Editing a minibinder against low molecular weight phosphotyrosine protein phosphatase

The target is low molecular weight phosphotyrosine protein phosphatase: MCACVAQERFRRAQWAPECARGKMAEQVPKSVLFVCLGNICRSPIAEAVFRKLVTDQKLSDHWRIDSAATSTYEIGNPPDYRGQSCMKKHGVPMNHTARQVTKEDFATFDYILCMDESNLRDLNRKSNQIKNCKAKIELLGSYDPQNQLIIEDPYYGSESDFETVYQQCVRCCRAFLEKAR

The starting binder, which is the first template, is: MKKYKKTVKEVITMMEHQIDKAEYKIKKLYKKAKKGDKEAEKELKELLKRFRGDMEEILEHLEEAVKRELQ

Folding the sequences together gives this model.
Amino acid sequence: MCACVAQERFRRAQWAPECARGKMAEQVPKSVLFVCLGNICRSPIAEAVFRKLVTDQKLSDHWRIDSAATSTYEIGNPPDYRGQSCMKKHGVPMNHTARQVTKEDFATFDYILCMDESNLRDLNRKSNQIKNCKAKIELLGSYDPQNQLIIEDPYYGSESDFETVYQQCVRCCRAFLEKAR
Amino acid sequence: MKKYKKTVKEVITMMEHQIDKAEYKIKKLYKKAKKGDKEAEKELKELLKRFRGDMEEILEHLEEAVKRELQ
């Protein structure tokens, strides 16, 4: 028999060079979905902050990061202009188009991190309709070392409320990344 | 992208939530403004401007949704 045929199959199965195989074998990306009511004020800020943190630590290839809404209210809209101004001031890129959470999100994300108790109640209600919910559904504020559990909706607030949301998101995302690495 | 078209039911639900959110903040700021808090008074005026614009936009969405669903 020609050993060449068996070698071709083995070579193809083993083609992944040590560096390429090590790279492919090392990572199943972790995943986090940030959620608020409308996906224009709070969760896009959390998403952008977390994306910058993992990028700065050269962990971008290890994370799938997104944000979404519990409601349909703002589907298709960009983040609130006041939030865009806040993020520009801090040098954090933010690009997002509002969308609603889906059943697929509960099955594919490792973590769903939301902003307030109303978000949490809505998410728990939605997840109860999912047989195989993979996601850990938590308040993002539960990671805050300053114990500010609730990230309040700044929509009818002032620009200082958006700054407060930003600062809360920085603390919480930093702590979350440290625990979830 | 601004292509998601809300149903009549969704716009009504959105309107209800928007009113509830504004009502809570309006009541809080109004109590402070009545006591002479000038910062609360300024904040209340800005809120009312935004709320009016929001309600106008919601009514436009409602009209559009009704036209679509009655066609």

Nothing here has been measured at the bench; every structure and every effect on binding is a model's prediction.

What does R50E do, given that the binder's Arg50, on helix 2, lies against the target's Tyr156 and near the like charge of its Arg82? The result is a large predicted loss, and the model can no longer place the binder with confidence. An acid might seem a better neighbour for Arg82, but charge pairing alone is a poor guide here, and there are no reliable contacts to show why.

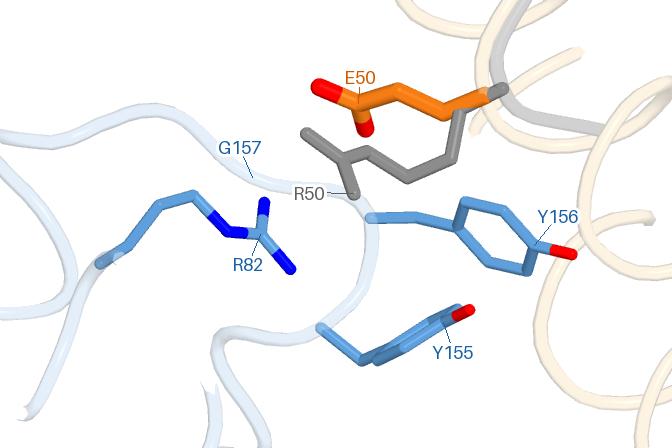
R50E is laid onto the template's pose near target Arg82, Tyr155 and Tyr156, with the old side chain gray, the new one orange and target residues blue. Each close-up shows one of several predicted models, with close polar atoms joined by dashes; the text counts only contacts that most of the models share.

How does H17I fare, replacing a histidine on the binder's helix 1 that rests against the target's Tyr73? Predicted binding is about the same, and the template stays. Ile17 only grazes the target's Leu37, which suggests that the histidine's contact with Tyr73 contributes little in this template.

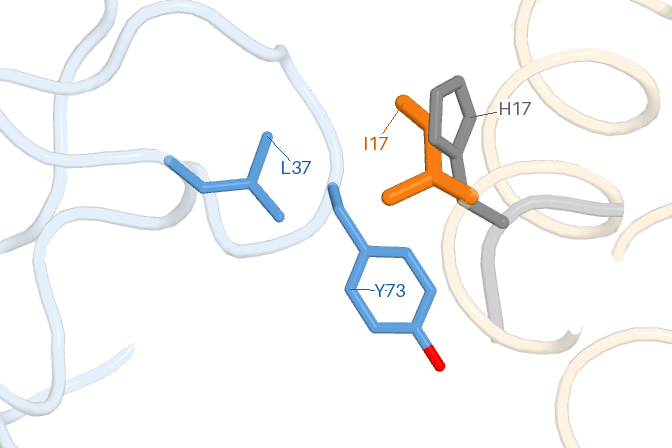
H17I is shown with target Leu37 and Tyr73.

The binder's Leu47, on helix 2, touches the target's Tyr156, so what follows from L47K? The predicted effect is neutral. Lys47 still lies along Tyr156 and hydrogen bonds to the target's backbone at Tyr156 and Gly157, while the binder's Lys21 loses its salt bridge to the target's Asp153. Lysine's long hydrocarbon stem probably stands in for leucine, and the polar changes may cancel.

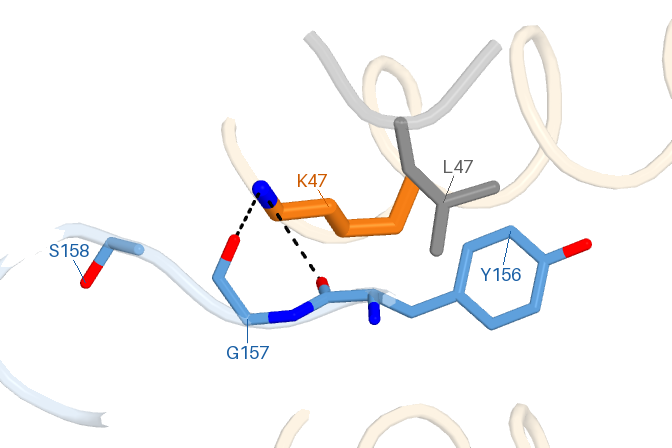
L47K is shown beside target Tyr156, Gly157 and Ser158.

What if R50W puts an aromatic ring in place of the arginine beside the target's Tyr156 and Arg82? The prediction hardly moves. Trp50 lies against the target's Tyr155 and Tyr156 and removes the pairing of like charges, but the binder's Asp54 loses its hydrogen bond to Tyr155. Since arginine and tryptophan both serve where glutamate does not, this position may need a large side chain without a negative charge.

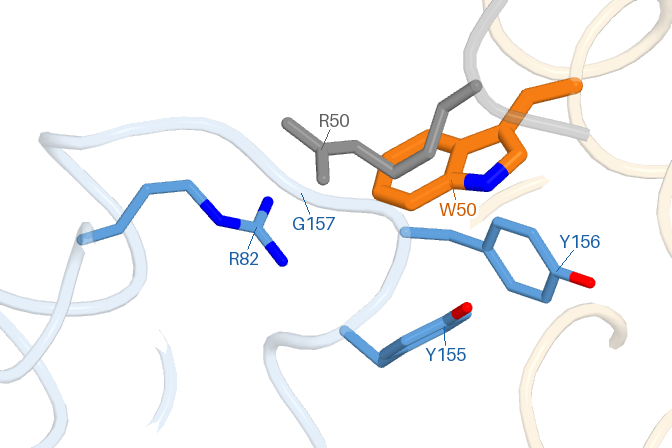
R50W is shown with target Arg82, Tyr155 and Tyr156.

How does the leucine next to the target's Tyr156 respond to L47F? The predicted effect is strongly negative, with no dependable placement of the binder. A rigid ring may be harder to fit in this template than leucine or flexible lysine, though no contacts are available to confirm it.

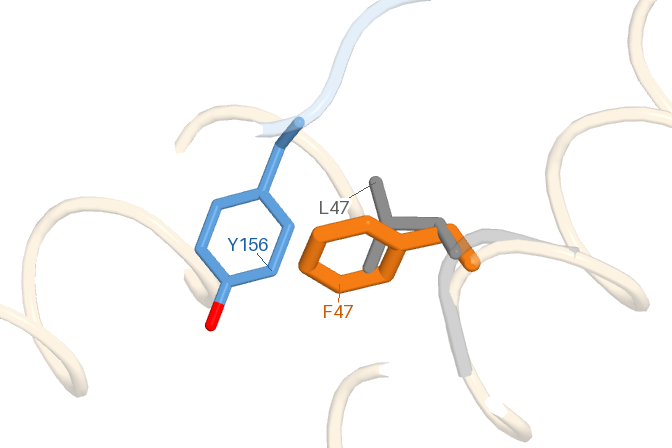
L47F is laid onto the template's pose beside target Tyr156.

What comes of K25W, at a helix 1 lysine that only brushes the target's Tyr156? This mutant gives a predicted gain and becomes the template. Trp25 hydrogen bonds to the backbone of the target's Asp153 and spreads over that residue, Pro154, Tyr156, Gly157 and Asp161. The indole offers both a broad face and a hydrogen bond donor, which probably outweigh the accompanying loss of the binder's Lys21 salt bridge.

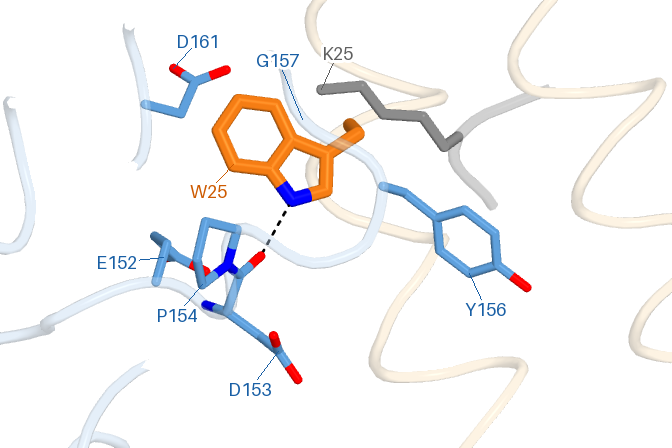
K25W is shown among target Asp153, Pro154, Tyr156, Gly157 and Asp161.

With the binder's Lys21 now resting against the target's Asp153, Tyr155 and Tyr156, what does K21R change? Predicted binding holds level, so lysine stays. Arg21 forms a salt bridge with Asp153, keeps both tyrosines and reaches the target's Leu37, but the binder's His17 loses a hydrogen bond to the target's Asp122. Either long, positive side chain seems to suit this spot between an acid and aromatic rings.

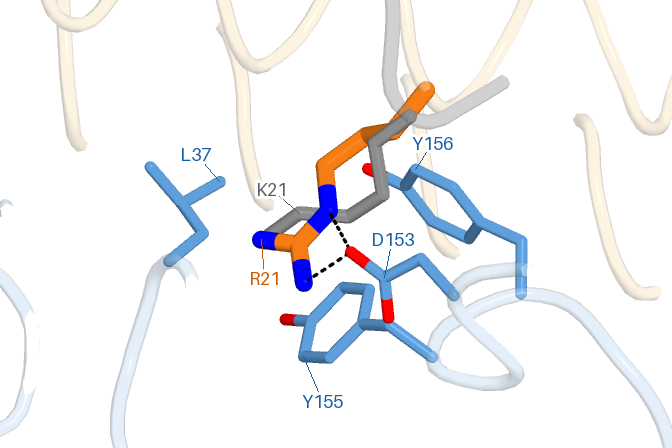
K21R is shown with target Leu37, Asp153, Tyr155 and Tyr156.

The binder's Thr13, on helix 1, makes only glancing contact with the target's Tyr73; how does T13F turn out? The predicted effect is positive, and the edit joins K25W in the template. Phe13 settles against the target's Leu37, Thr70, Ser71 and Asp122. The likely reason is that the ring buries a patch, including a hydrophobic leucine, that threonine is too short to cover.

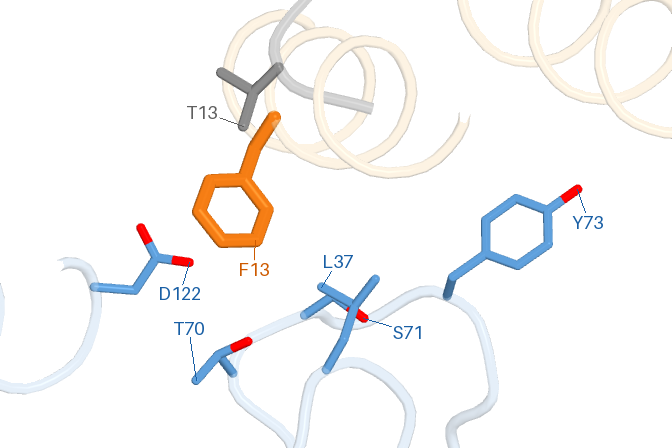
T13F is shown among target Leu37, Thr70, Ser71, Tyr73 and Asp122.

What happens with M14I, at a helix 1 methionine touching the target's Leu37 and Tyr73? A predicted gain follows, and this edit is carried forward too. Ile14 touches only Tyr73, while the binder's Lys6 gains a hydrogen bond to the backbone of the target's Thr72. The more compact, less flexible side chain may let the nearby binder loop settle, although its own contacts do not explain the gain.

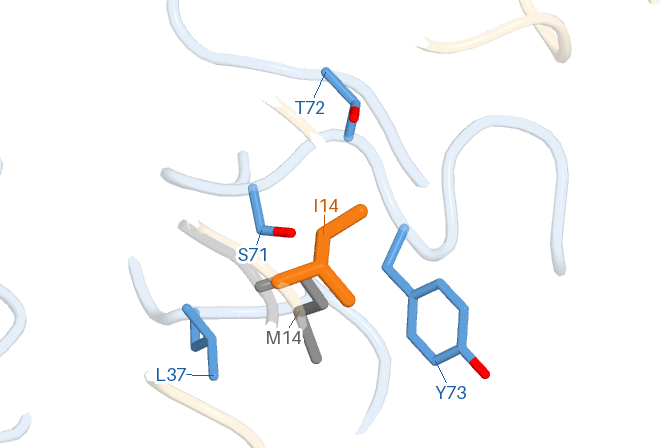
M14I is shown with target Leu37, Ser71, Thr72 and Tyr73.

How does W25H compare, when the binder's Trp25 bonds to the target's Asp153 backbone and covers its Tyr156, Gly157 and Asp161? The mutant shows a predicted loss. His25 keeps the hydrogen bond and the contacts with Tyr156 and Gly157, but does not reach Asp161. The bond alone therefore seems insufficient, and tryptophan's larger surface probably matters.

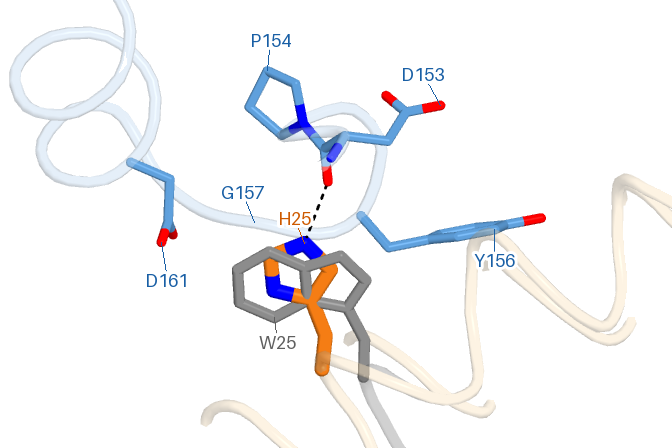
W25H is shown beside target Asp153, Tyr156, Gly157 and Asp161.

What is the effect of I58Y, where a helix 2 isoleucine leans on the target's Tyr73? There is no clear predicted gain or loss, and the template stands. Tyr58 meets the same target residue and no other, while contacts along the binder's helix 1 are both made and broken. The position seems to have room for a ring without drawing any benefit from it.

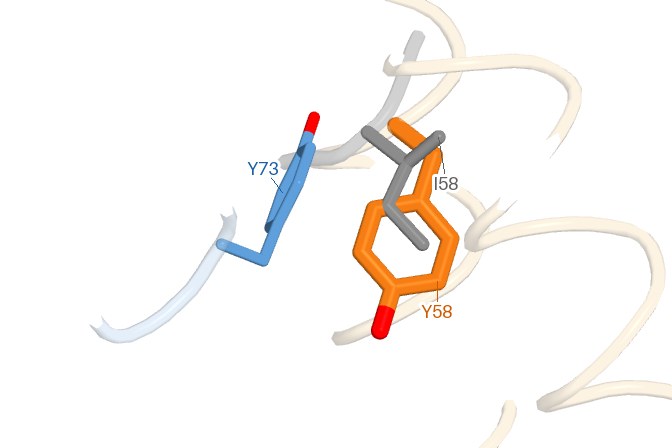
I58Y is shown next to target Tyr73.

The binder's Ile14 also sits against the target's Tyr73, so where does I14K lead? Its predicted effect is negative. Lys14 still touches the tyrosine, but hydrogen bonds from the binder's Lys6 to the target's Thr72 and from the binder's Glu57 to Tyr73 disappear. Like methionine, lysine is long and flexible, and it adds a charge where a compact nonpolar group appears to fit better.

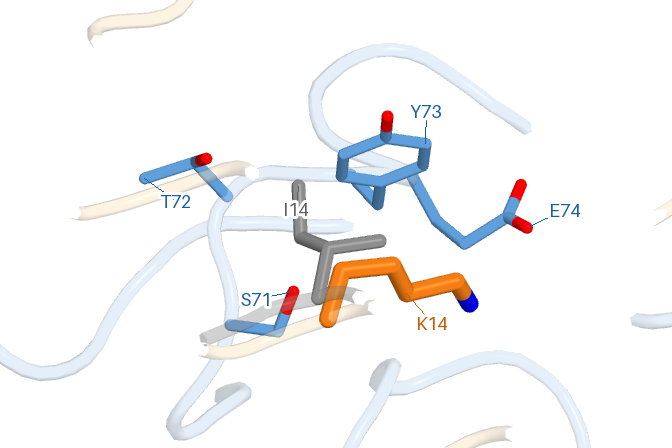
I14K is shown with target Ser71, Thr72, Tyr73 and Glu74.

What about K6Y, in the binder's opening loop, where lysine hydrogen bonds to the backbone of the target's Thr72? The prediction is essentially unchanged, and the edit is not kept. Tyr6 lies against the target's Thr72 and Tyr73 and bonds to the backbone of Tyr73 instead. Trading one backbone bond for another may explain the tie.

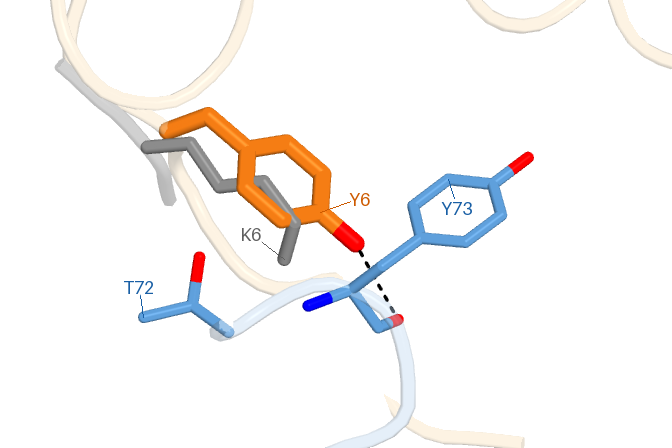
K6Y is shown beside target Thr72 and Tyr73.

How does F13H play out, exchanging the ring that contacts the target's Leu37, Thr70, Ser71 and Asp122? The predicted loss is large. His13 retains only a faint touch on Asp122, and the binder's Lys6 loses its bond to the target's Thr72. Histidine is smaller and more polar than phenylalanine and, like threonine, seems unable to cover this patch.

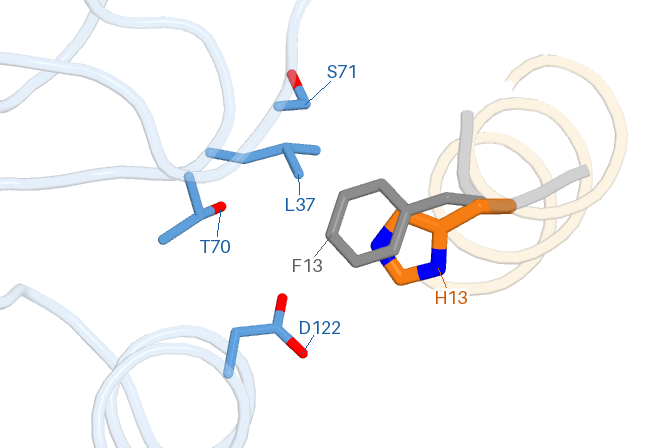
F13H is shown among target Leu37, Thr70, Ser71 and Asp122.

What does L47F do in the present template, where the binder's Leu47 still touches the target's Tyr156? This time the predicted effect is neutral, and leucine stays. Phe47 rests against Tyr156, while the binder's Gln18 and Ala22 lose their packing with that ring. The three edits adopted since the earlier attempt may together hold the interface well enough to absorb the bulk, but none can be singled out.

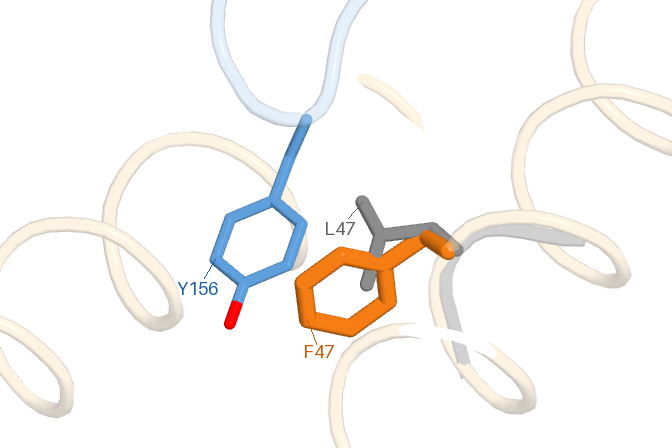
L47F is shown next to target Tyr156.

What results from W25Y, replacing the indole that bonds to the target's Asp153 backbone and lies over its Tyr156, Gly157 and Asp161? The outcome is a predicted loss. Tyr25 keeps all those contacts and adds the target's Pro154, so the local contacts do not explain it. Tyrosine may bury the surface less fully than tryptophan, and the distant bond from the binder's Lys6 to the target's Thr72 is also lost.

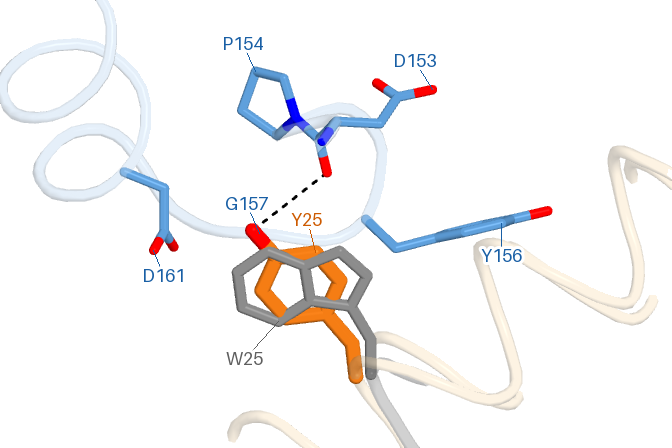
W25Y is shown with target Asp153, Pro154, Tyr156, Gly157 and Asp161.

The binder's Lys21 forms a salt bridge with the target's Asp153 in this template and runs alongside its Tyr155 and Tyr156; how does K21F fare? The predicted effect is sharply negative, and the model finds no trustworthy arrangement of the complex. Phenylalanine lacks the charge and flexibility that lysine and arginine share, which plausibly makes it a poor neighbour for the aspartate.

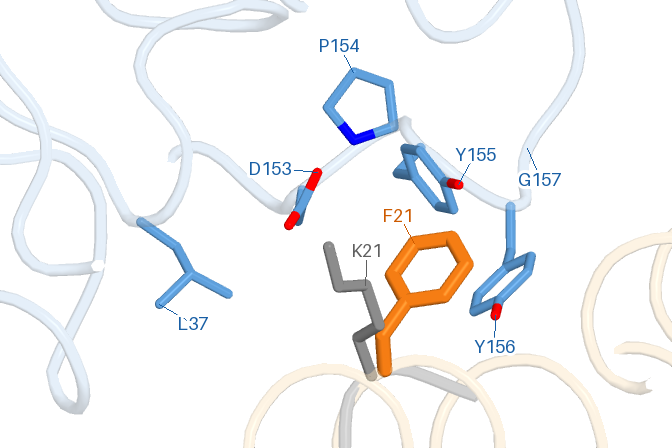
K21F is laid onto the template's pose near target Asp153, Tyr155 and Tyr156.

The best design overall is T13F+M14I+K25W, with a large predicted gain over the start and a confidently modelled interface: MKKYKKTVKEVIFIMEHQIDKAEYWIKKLYKKAKKGDKEAEKELKELLKRFRGDMEEILEHLEEAVKRELQ

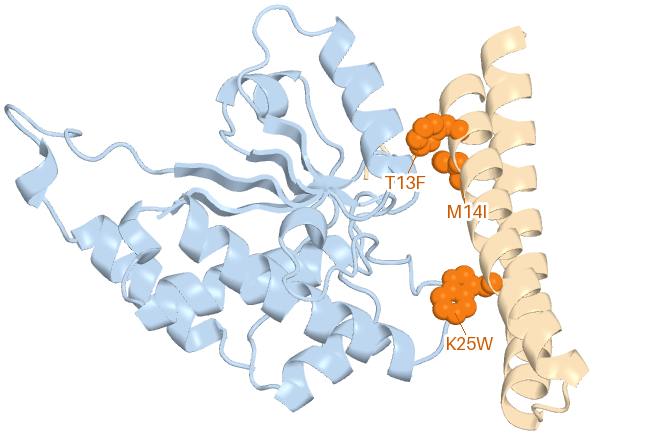
The whole final complex is shown with the target pale blue, the binder pale orange and the side chains of T13F+M14I+K25W as orange spheres.

The predictions favor a binder that covers two regions of this target. Around the target's Tyr155 and Tyr156, they favor tryptophan at binder position 25, for its broad face and its bond to the target's Asp153 backbone, and lysine or arginine at position 21, beside that acid. The binder's Gln18, Ala22, Leu47, Arg50, Phe51 and Asp54 complete the enclosure of Tyr156, though of these only positions 47 and 50 are tested. Around the target's Leu37 and Tyr73, the predictions favor a nonpolar ring, phenylalanine, at binder position 13 and a compact hydrophobic side chain, isoleucine, at 14.

The edits tried at binder positions 6, 17 and 58 make little predicted difference. The predictions argue against smaller rings at 25, histidine at 13, lysine at 14, phenylalanine at 21 and glutamate at 50, and they tolerate phenylalanine at 47 only in the later template.